# Side-chain replacements in a nanobody against a Methanomicrobiales plasmid stabilization protein

This site on the plasmid stabilization protein from Methanomicrobiales poses a problem of mixed chemistry. A loop rich in aromatic rings lies beside strands bearing aliphatic side chains, with basic and acidic groups close by. A binder has to cover the nonpolar surface while leaving those charges paired or exposed to water. All structures and binding effects described here are computed, and none has been measured.

Target sequence: MTYTLFWTRRSEKDLAKLSADQADRIVTKIESIADDPHRTAEPCEGYPWYHQRVGKYRAVLTIDDTDLKIWVLKVGLRKNVYDR

Starting nanobody: EVQLVESGGRLVRTGGSLRLSCAASGYISENNIIGWFRQAPGKEREVVAAIFLGIPFTWYADSVKGRFTISRDNAKNTVYLQMNSLKPEDTAVYYCARANFDRDDEDPRKFFDYWGQGTQVTVSS

Folding the sequences together gives this model.
Amino acid sequence: MTYTLFWTRRSEKDLAKLSADQADRIVTKIESIADDPHRTAEPCEGYPWYHQRVGKYRAVLTIDDTDLKIWVLKVGLRKNVYDR
Amino acid sequence: EVQLVESGGRLVRTGGSLRLSCAASGYISENNIIGWFRQAPGKEREVVAAIFLGIPFTWYADSVKGRFTISRDNAKNTVYLQMNSLKPEDTAVYYCARANFDRDDEDPRKFFDYWGQGTQVTVSS
Repeated sequence: MTYTLFWTRRSEKDLAKLSADQADRIVTKIESIADDPHRTAEPCEGYPWYHQRVGKYRAVLTIDDTDLKIWVLKVGLRKNVYDR
Repeated sequence: EVQLVESGGRLVRTGGSLRLSCAASGYISENNIIGWFRQAPGKEREVVAAIFLGIPFTWYADSVKGRFTISRDNAKNTVYLQMNSLKPEDTAVYYCARANFDRDDEDPRKFFDYWGQGTQVTVSS
């Protein structure tokens, strides 16, 4: 069962800030989970969305199981202990 | 500034129905999500339903699917939660909240930046 991938205006804006190589890597990874997004995307406990890690980046997405759609809501850097 | 005011919470019998309202004032954009949360005594607050204002998608927790429906009145800045087939386990204070994905913050706990004061729903046996 394959989900169709959609990008919000915000997530498209986020990708546009990145290099072409990084943006392609993110898009390729999200496309790769479309067959079974619940297997790899991590639910955000207490919130109506999921995280998908792509290297040093994180995609925030939601999954519509009724219409088989994945909506990417936001893409950003993962914060770490040394990142201020 | 955004303000959210819940209303409609009351005592109902098991199997009953109730509609909650969340009236929003201030700026609400297409990149916002309005969520309904609930918190029972001694329990952590949990999301039960959300409406995404910029995409054609509503989200429900498994515990309420098929029983609760979230909707928006386009003529008013108001979001509704229709609650059917209510159970004693649905007893909680219900809050509406606004999430804003226009923020550059990467902490998902900070996306919900405005919260209502809550409305009590009690479902009796």

Residues are numbered sequentially along each chain, without an antibody numbering scheme, and belong to the binder unless identified as the target's. Each variant is compared with the parent, the best design up to that point, and its replacements are carried forward only where stated.

## 1. F52→R/E106→R

In the parent, F52 of CDR2 rests on target T62 and L73. E106 of CDR3 lies against target G76 and L77, hydrogen-bonding to the latter's backbone. The predicted effect is strongly unfavorable for binding.

R52 shifts to target W71, R106 sits near the like charge of target K79, and I33, P56 and P108 each lose packing. Disruption of the nonpolar contacts around position 52 is a plausible cause, although the replacements are not tested separately.

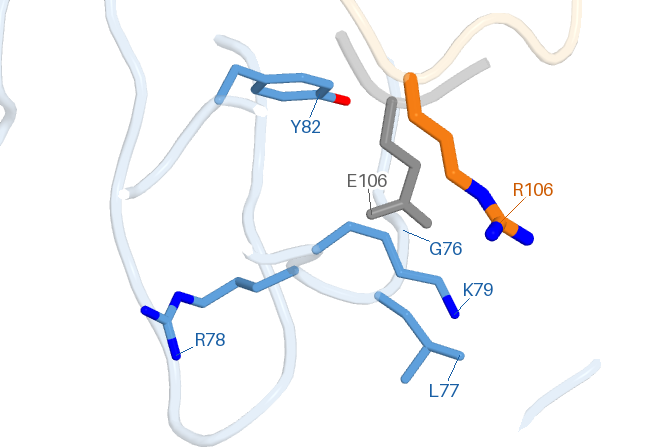
E106→R near target G76, L77 and K79, with the old side chain in gray, the new one in orange and target residues in blue. Only one of the repeated predictions is pictured each time, with dashes for its possible hydrogen bonds; some don't hold up in repeat predictions, and the text doesn't count them.

## 2. F101→I/E106→Y

F101 of CDR3 touches target W49, V60, L73 and K74, while E106 meets target G76 and L77. Following these replacements, modelled binding is essentially unaltered.

I101 keeps only a backbone hydrogen bond to target R10. Y106 covers target K74, V75 and G76 and makes a backbone hydrogen bond to target R58. A gain at one position may offset a loss at the other.

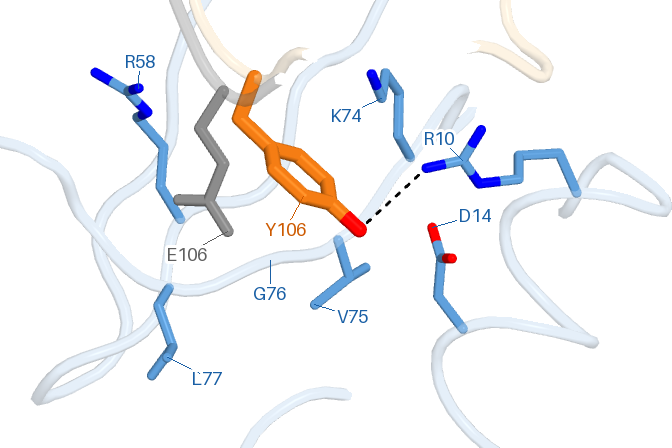
E106→Y beside target R58, K74, V75 and G76.

## 3. F57→G/F101→I

F57 of CDR2 lies across target T62, I63 and D64, and F101 sits among target W49, V60, L73 and K74. Once both replacements are in the sequence, affinity is expected to be lower.

G57 makes no lasting contact, and I101 packs only against target L73. Because F101→I also occurs in the neutral variant 2, suspicion falls on glycine, which removes the side chain entirely and may loosen CDR2.

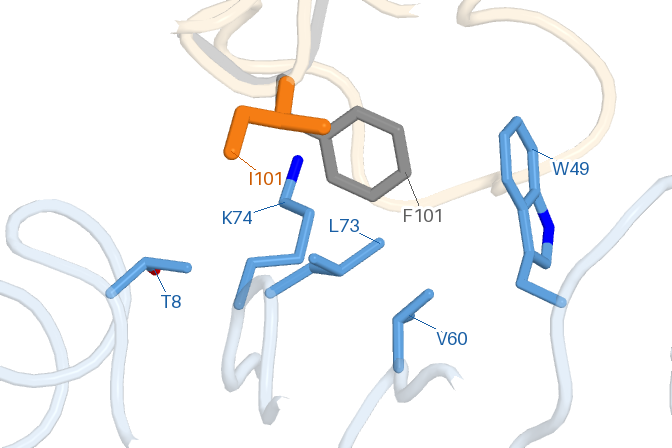
F101→I among target T8, W49, V60, L73 and K74.

## 4. P56→V/F101→I

P56 of CDR2 leans on target W71, and F101 links target W49 to the neighboring strands. If these replacements were made, predicted binding would probably be little affected.

V56 loses its hold on the target, I101 retains target L73, and the salt bridge from D104 to target R10 disappears. E106 gains a backbone hydrogen bond to target R58. Neither the proline nor the ring at 101 appears essential.

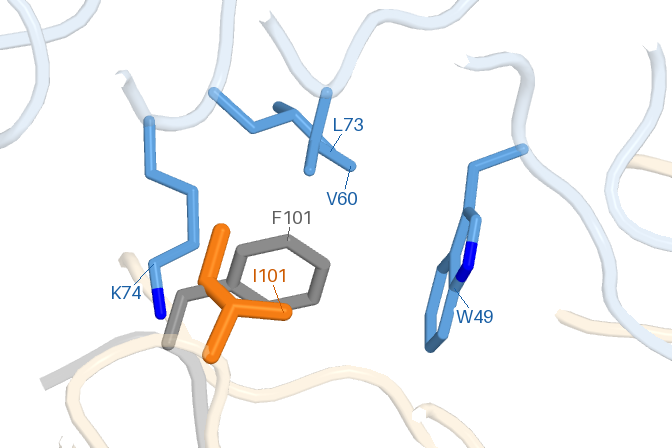
F101→I with target W49, V60, L73 and K74.

## 5. P56→L/E106→K

P56 contacts target W71, and E106 adjoins target G76 and L77. The computed effect is roughly neutral for binding.

L56 has no stable partner, whereas K106 forms backbone hydrogen bonds to target R58 and N80, and R109 adds one to target Y47. Tolerance of this charge reversal suggests that position 106 does not need an acid.

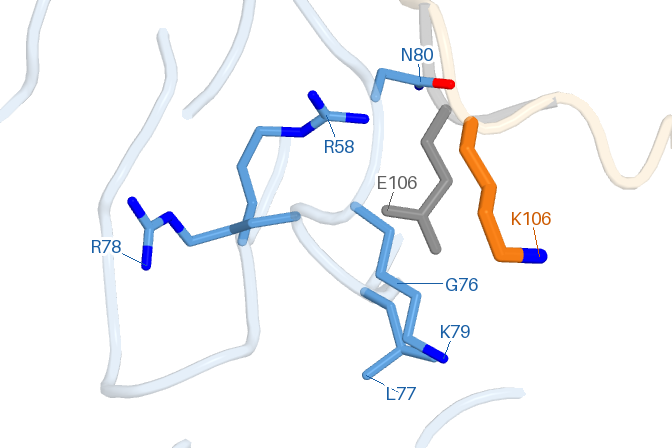
E106→K near target R58, L77, K79 and N80.

## 6. F111→Q/F112→Y

Late in CDR3, F111 meets target W49 and K74, and F112 spans target Y47, P48 and W49. Following the two replacements, predicted binding is about the same.

Q111 still touches target W49, and Y112 keeps target Y47 and W49. Polar groups seem acceptable here while the target's aromatic rings stay covered.

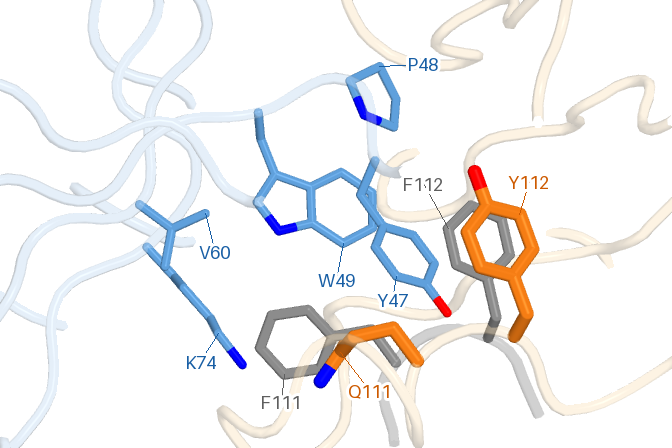
F111→Q/F112→Y against target Y47, P48, W49 and K74.

## 7. F57→N

F57 covers the target strand at T62, I63 and D64. With asparagine in its place, affinity is expected to be largely unchanged.

N57 only grazes target T62, D64 and W71, so the aromatic packing appears dispensable. The loss in variant 3 may therefore reflect glycine's flexibility, or the cost of trimming positions 57 and 101 together.

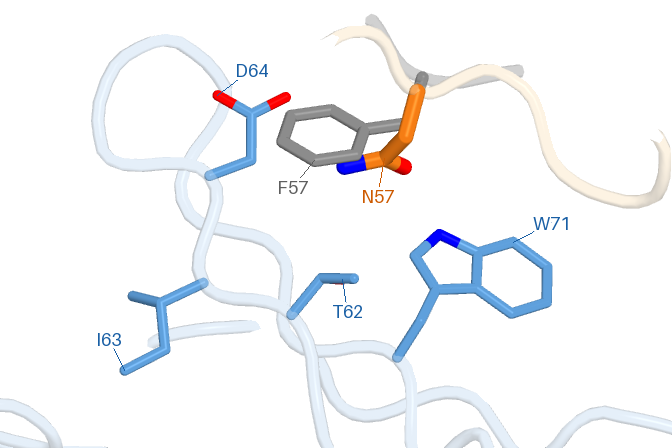
F57→N beside target T62, I63, D64 and W71.

## 8. D105→S/E106→F

D105 of CDR3 brushes target K74, and E106 sits against target G76 and L77. If both were replaced in this way, modelled binding would probably improve. This variant becomes the parent.

S105 makes a backbone hydrogen bond to target K74, and F106 spreads over target R58, V60, K74, V75 and G76. A phenyl ring suits valines and the aliphatic stems of basic residues. Together these gains may outweigh the lost salt bridge between D104 and target R10.

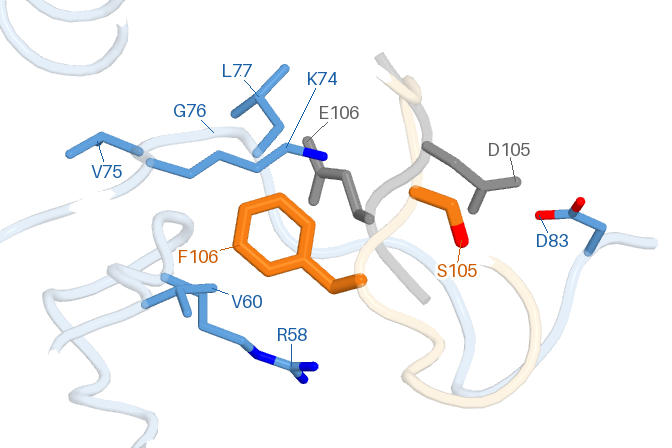
D105→S/E106→F with target R58, V60, K74, V75 and G76.

## 9. W59→L/R103→K

W59 of CDR2 rests on target P48, and R103 of CDR3 has a backbone hydrogen bond to target K74. The predicted effect is highly unfavorable for binding.

L59 and K103 preserve both interactions, so the contacts do not explain the result. Leucine may cover proline less well than a broad indole does, but this is conjecture.

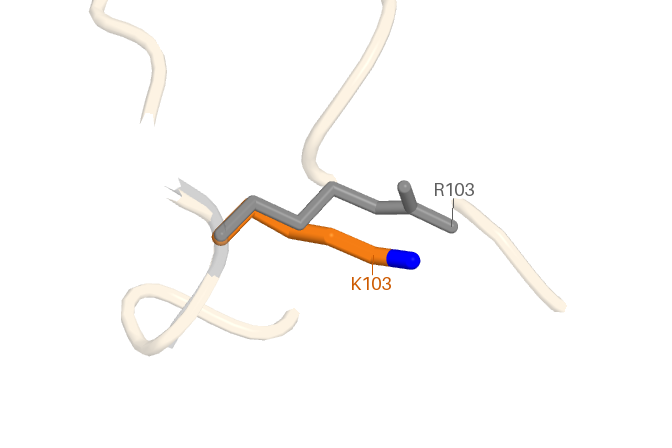
R103→K, with no target residue near enough to be shown.

## 10. I55→Y/D102→G

I55 of CDR2 touches target W71, and D102 of CDR3 holds target R10 through a salt bridge and a backbone hydrogen bond. Following these replacements, computed binding is reduced.

Y55 adds packing against target T8 and a hydrogen bond to the backbone of target R9. G102, however, scarcely reaches target R10, and S105 loses its bond to target K74. A more mobile CDR3 could be responsible, as could the added bulk at 55.

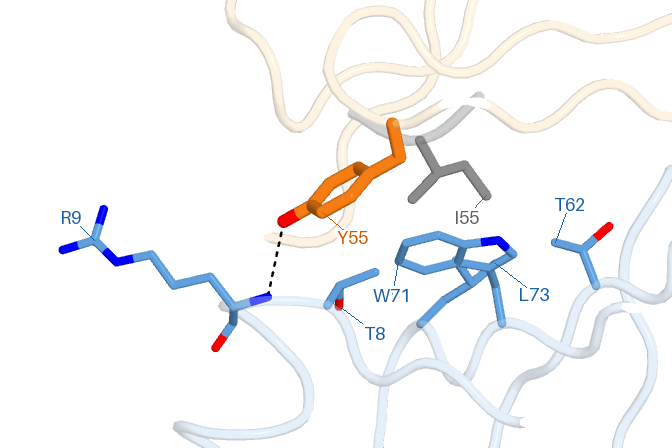
I55→Y near target T8, R9 and W71.

## 11. I28→L/R103→Y

I28 of CDR1 has no persistent target contact, and R103 makes a backbone hydrogen bond to target K74. Once these replacements are present, affinity is predicted to be higher, and both pass into the new parent.

L28 remains off the interface, Y103 keeps the same bond, and F106 gains a backbone hydrogen bond to target D83. Neither replaced residue finds a new partner, so the benefit may be indirect, perhaps through loop shape or reduced positive charge near a basic surface.

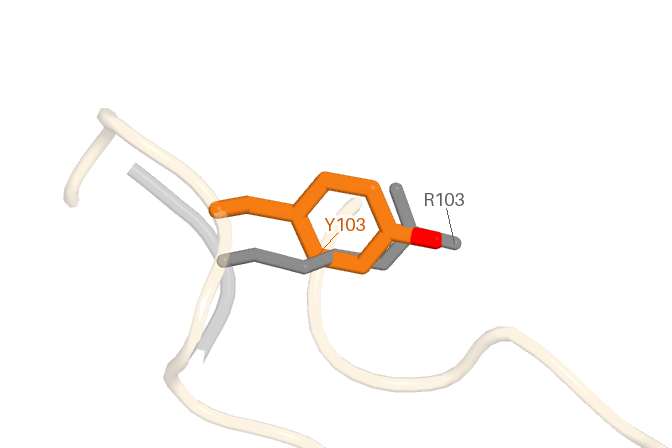
R103→Y, with no target residue within drawing distance.

## 12. D102→N/D107→G

D102 forms a salt bridge with target R10, while D107, also in CDR3, lightly touches target D83. If this pair of replacements were made, predicted binding would probably be severely compromised.

N102 has only a backbone hydrogen bond to target R10, and G107 remains marginal. Backbone bonds from F101 to target K74 and from F106 to target D83 are lost. Removing two acids may weaken attraction to the basic surface, and glycine may also unsettle the loop.

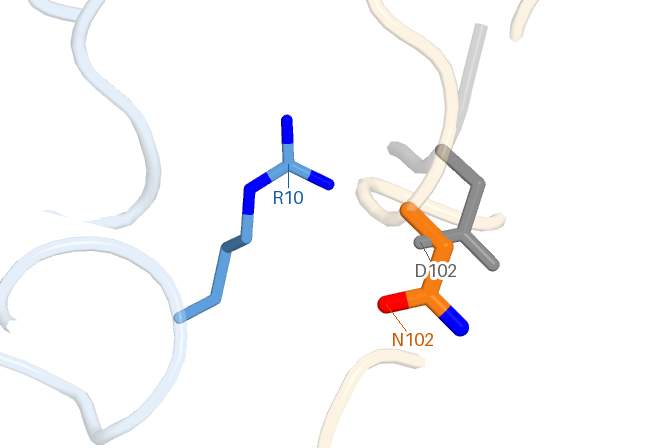
D102→N beside target R10.

## 13. F101→L/F106→R

F101 packs against target W49, V60 and L73, and F106 against target R58, V60, K74, G76 and D83. The modelled effect is approximately neutral for binding.

L101 retains target L73. R106 lies along target R58 and D83 and forms a salt bridge with target E42, which may compensate for the lost ring and for the proximity of two arginines.

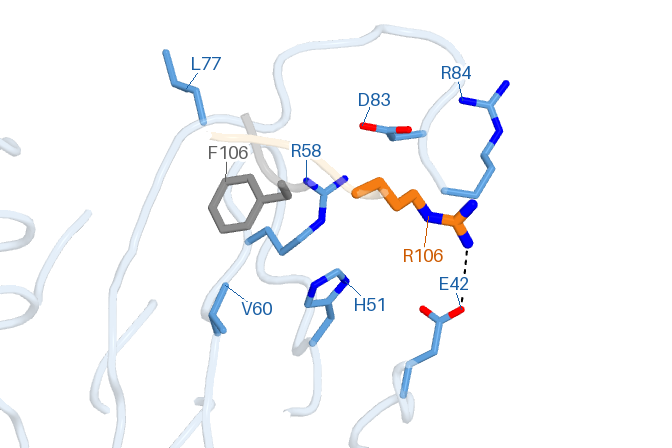
F106→R among target E42, R58, V60 and D83.

## 14. F106→V

The ring of F106 extends across target R58, V60, K74, G76 and D83. Following this single replacement, predicted binding is weaker.

V106 keeps target R58, K74 and G76 but no longer reaches target V60 or D83. The D102 salt bridge and the S105 backbone bond also disappear. Valine is probably too short for this surface, so hydrophobicity alone seems insufficient.

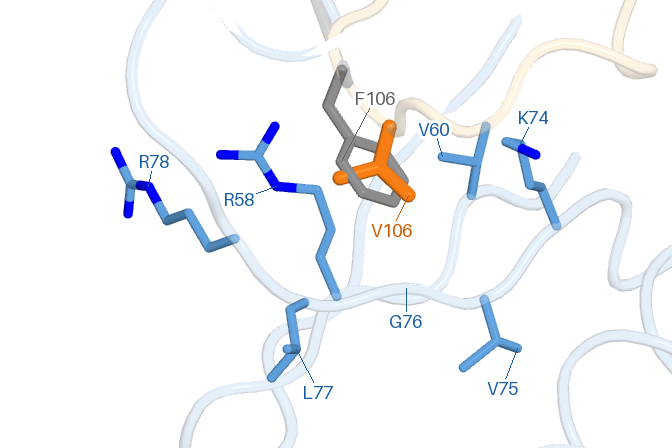
F106→V with target R58, V60, K74 and G76.

## 15. S105→Y/R109→E

S105 has a backbone hydrogen bond to target K74, and R109 of CDR3 skims target Y47. With both replacements in the sequence, expected affinity stays about level.

Y105 loses that bond, and E109 is as peripheral as the arginine. New interactions of D102 and D104 with target R10 may make up the difference.

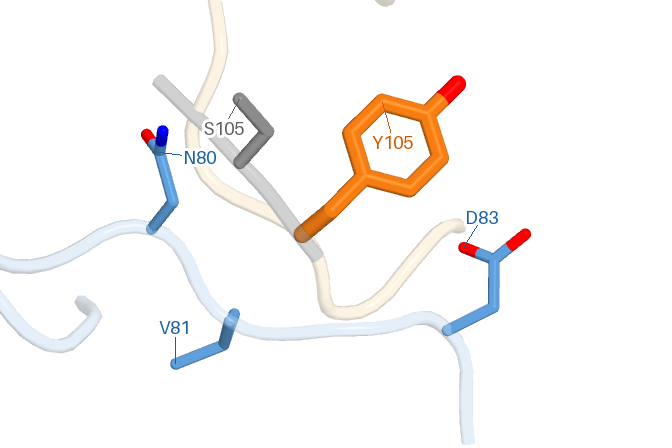
S105→Y near target N80, V81 and D83.

## 16. F111→S

In this parent, F111 packs only against target W49. If serine were substituted, computed binding would probably be unaffected.

S111 maintains the contact, although backbone bonds from F101 to target K74 and from F106 to target D83 lapse. As in variant 6, a ring at 111 appears unnecessary.

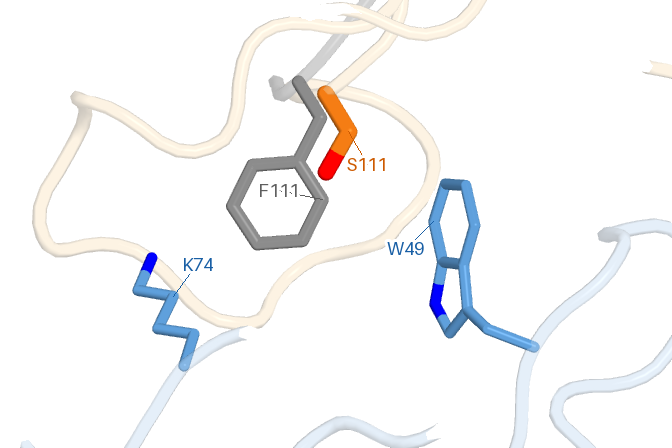
F111→S beside target W49 and K74.

## 17. I55→L/F106→W

I55 rests on target W71, and F106 covers target R58, V60, K74, G76 and D83. The predicted effect is markedly unfavorable for binding.

L55 adds target T8. W106 gives up target D83 but gains target V75 and a hydrogen bond to the backbone of target L77. These contacts do not account for so large a loss. The indole may be too bulky, or position 55 may prefer isoleucine's branching.

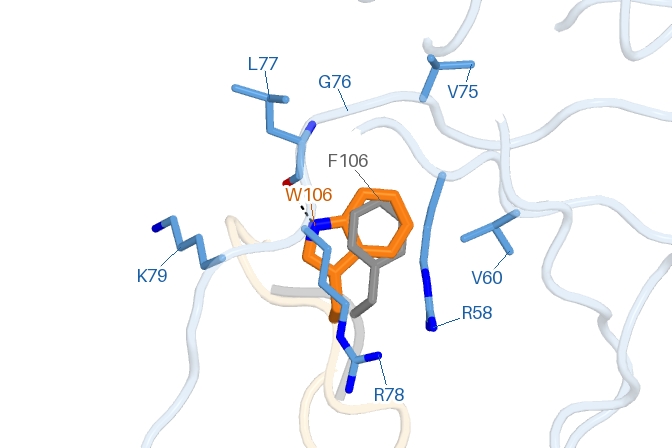
F106→W among target R58, V60, V75, G76 and L77.

## 18. F111→L

F111 lies against target W49 in the aromatic loop. Following its replacement by leucine, modelled binding is enhanced, and this variant becomes the parent.

L111 keeps that contact, and framework F37 now meets target Y47, while the D102 salt bridge and some backbone bonds are lost. The contacts give no clear explanation. Leucine may fit better than phenylalanine while offering more nonpolar surface than serine or glutamine.

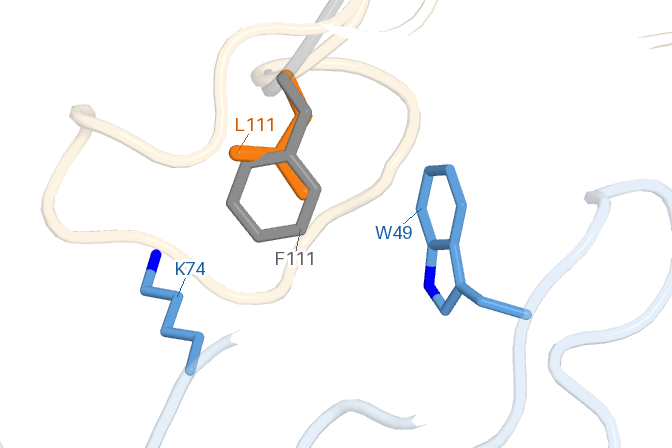
F111→L next to target W49 and K74.

## 19. Y103→N

Y103 engages target K74 through a backbone hydrogen bond. Once asparagine is in the sequence, predicted affinity is effectively unchanged, and the parent is retained.

N103 makes the same bond, as do arginine and lysine, which suggests that this position contributes mainly through its backbone.

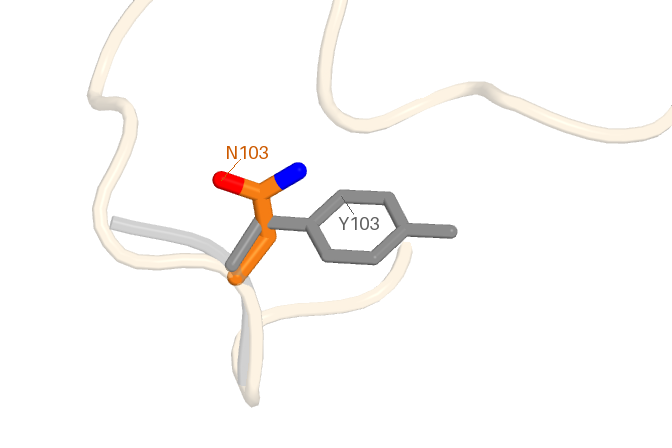
Y103→N, with no target residue close enough to appear.

## The best design and the target's preferences

Variant 18 ranks highest, combining I28→L/R103→Y/D105→S/E106→F/F111→L. It is predicted to bind far better than the starting nanobody, and its interface is modelled with confidence.

Final sequence: EVQLVESGGRLVRTGGSLRLSCAASGYLSENNIIGWFRQAPGKEREVVAAIFLGIPFTWYADSVKGRFTISRDNAKNTVYLQMNSLKPEDTAVYYCARANFDYDSFDPRKLFDYWGQGTQVTVSS

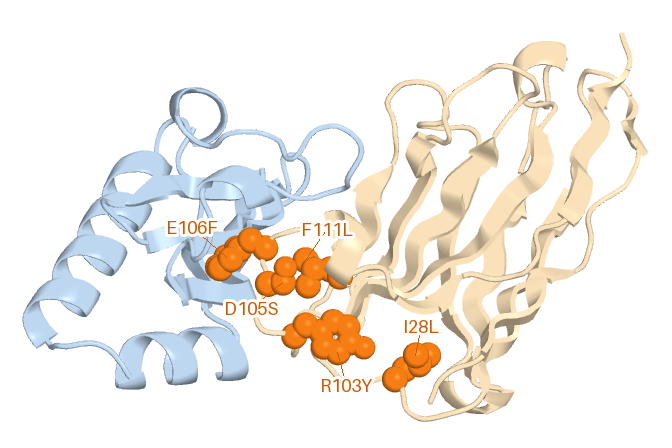
The final complex, with the target in pale blue, the binder in pale orange and side chains that differ from the start as orange spheres.

The predictions favor nonpolar cover for the target's Y47, P48 and W49 loop, supplied by residues including F37, W59, P108, L111 and F112. Leucine is the best residue tried at 111, and its benefit is the only one isolated by a single replacement. On the target's strands, F52, I55, F101 and F106 provide much of the packing. Position 106 favors phenylalanine over the shorter valine, although arginine is tolerated alongside L101.

The target's basic R10 and K74 are met by backbone hydrogen bonds from positions 101, 102, 103 and 105, where loop shape may matter more than any one side chain. Positions 56, 57, 101, 103, 105 and 109 each accept some variation.

The predictions argue against variants that put glycine at 57, 102 or 107, arginine at 52, leucine at 59 or tryptophan at 106, or that replace I55 or D102. These cautions all come from paired replacements, so the share of each individual residue remains uncertain.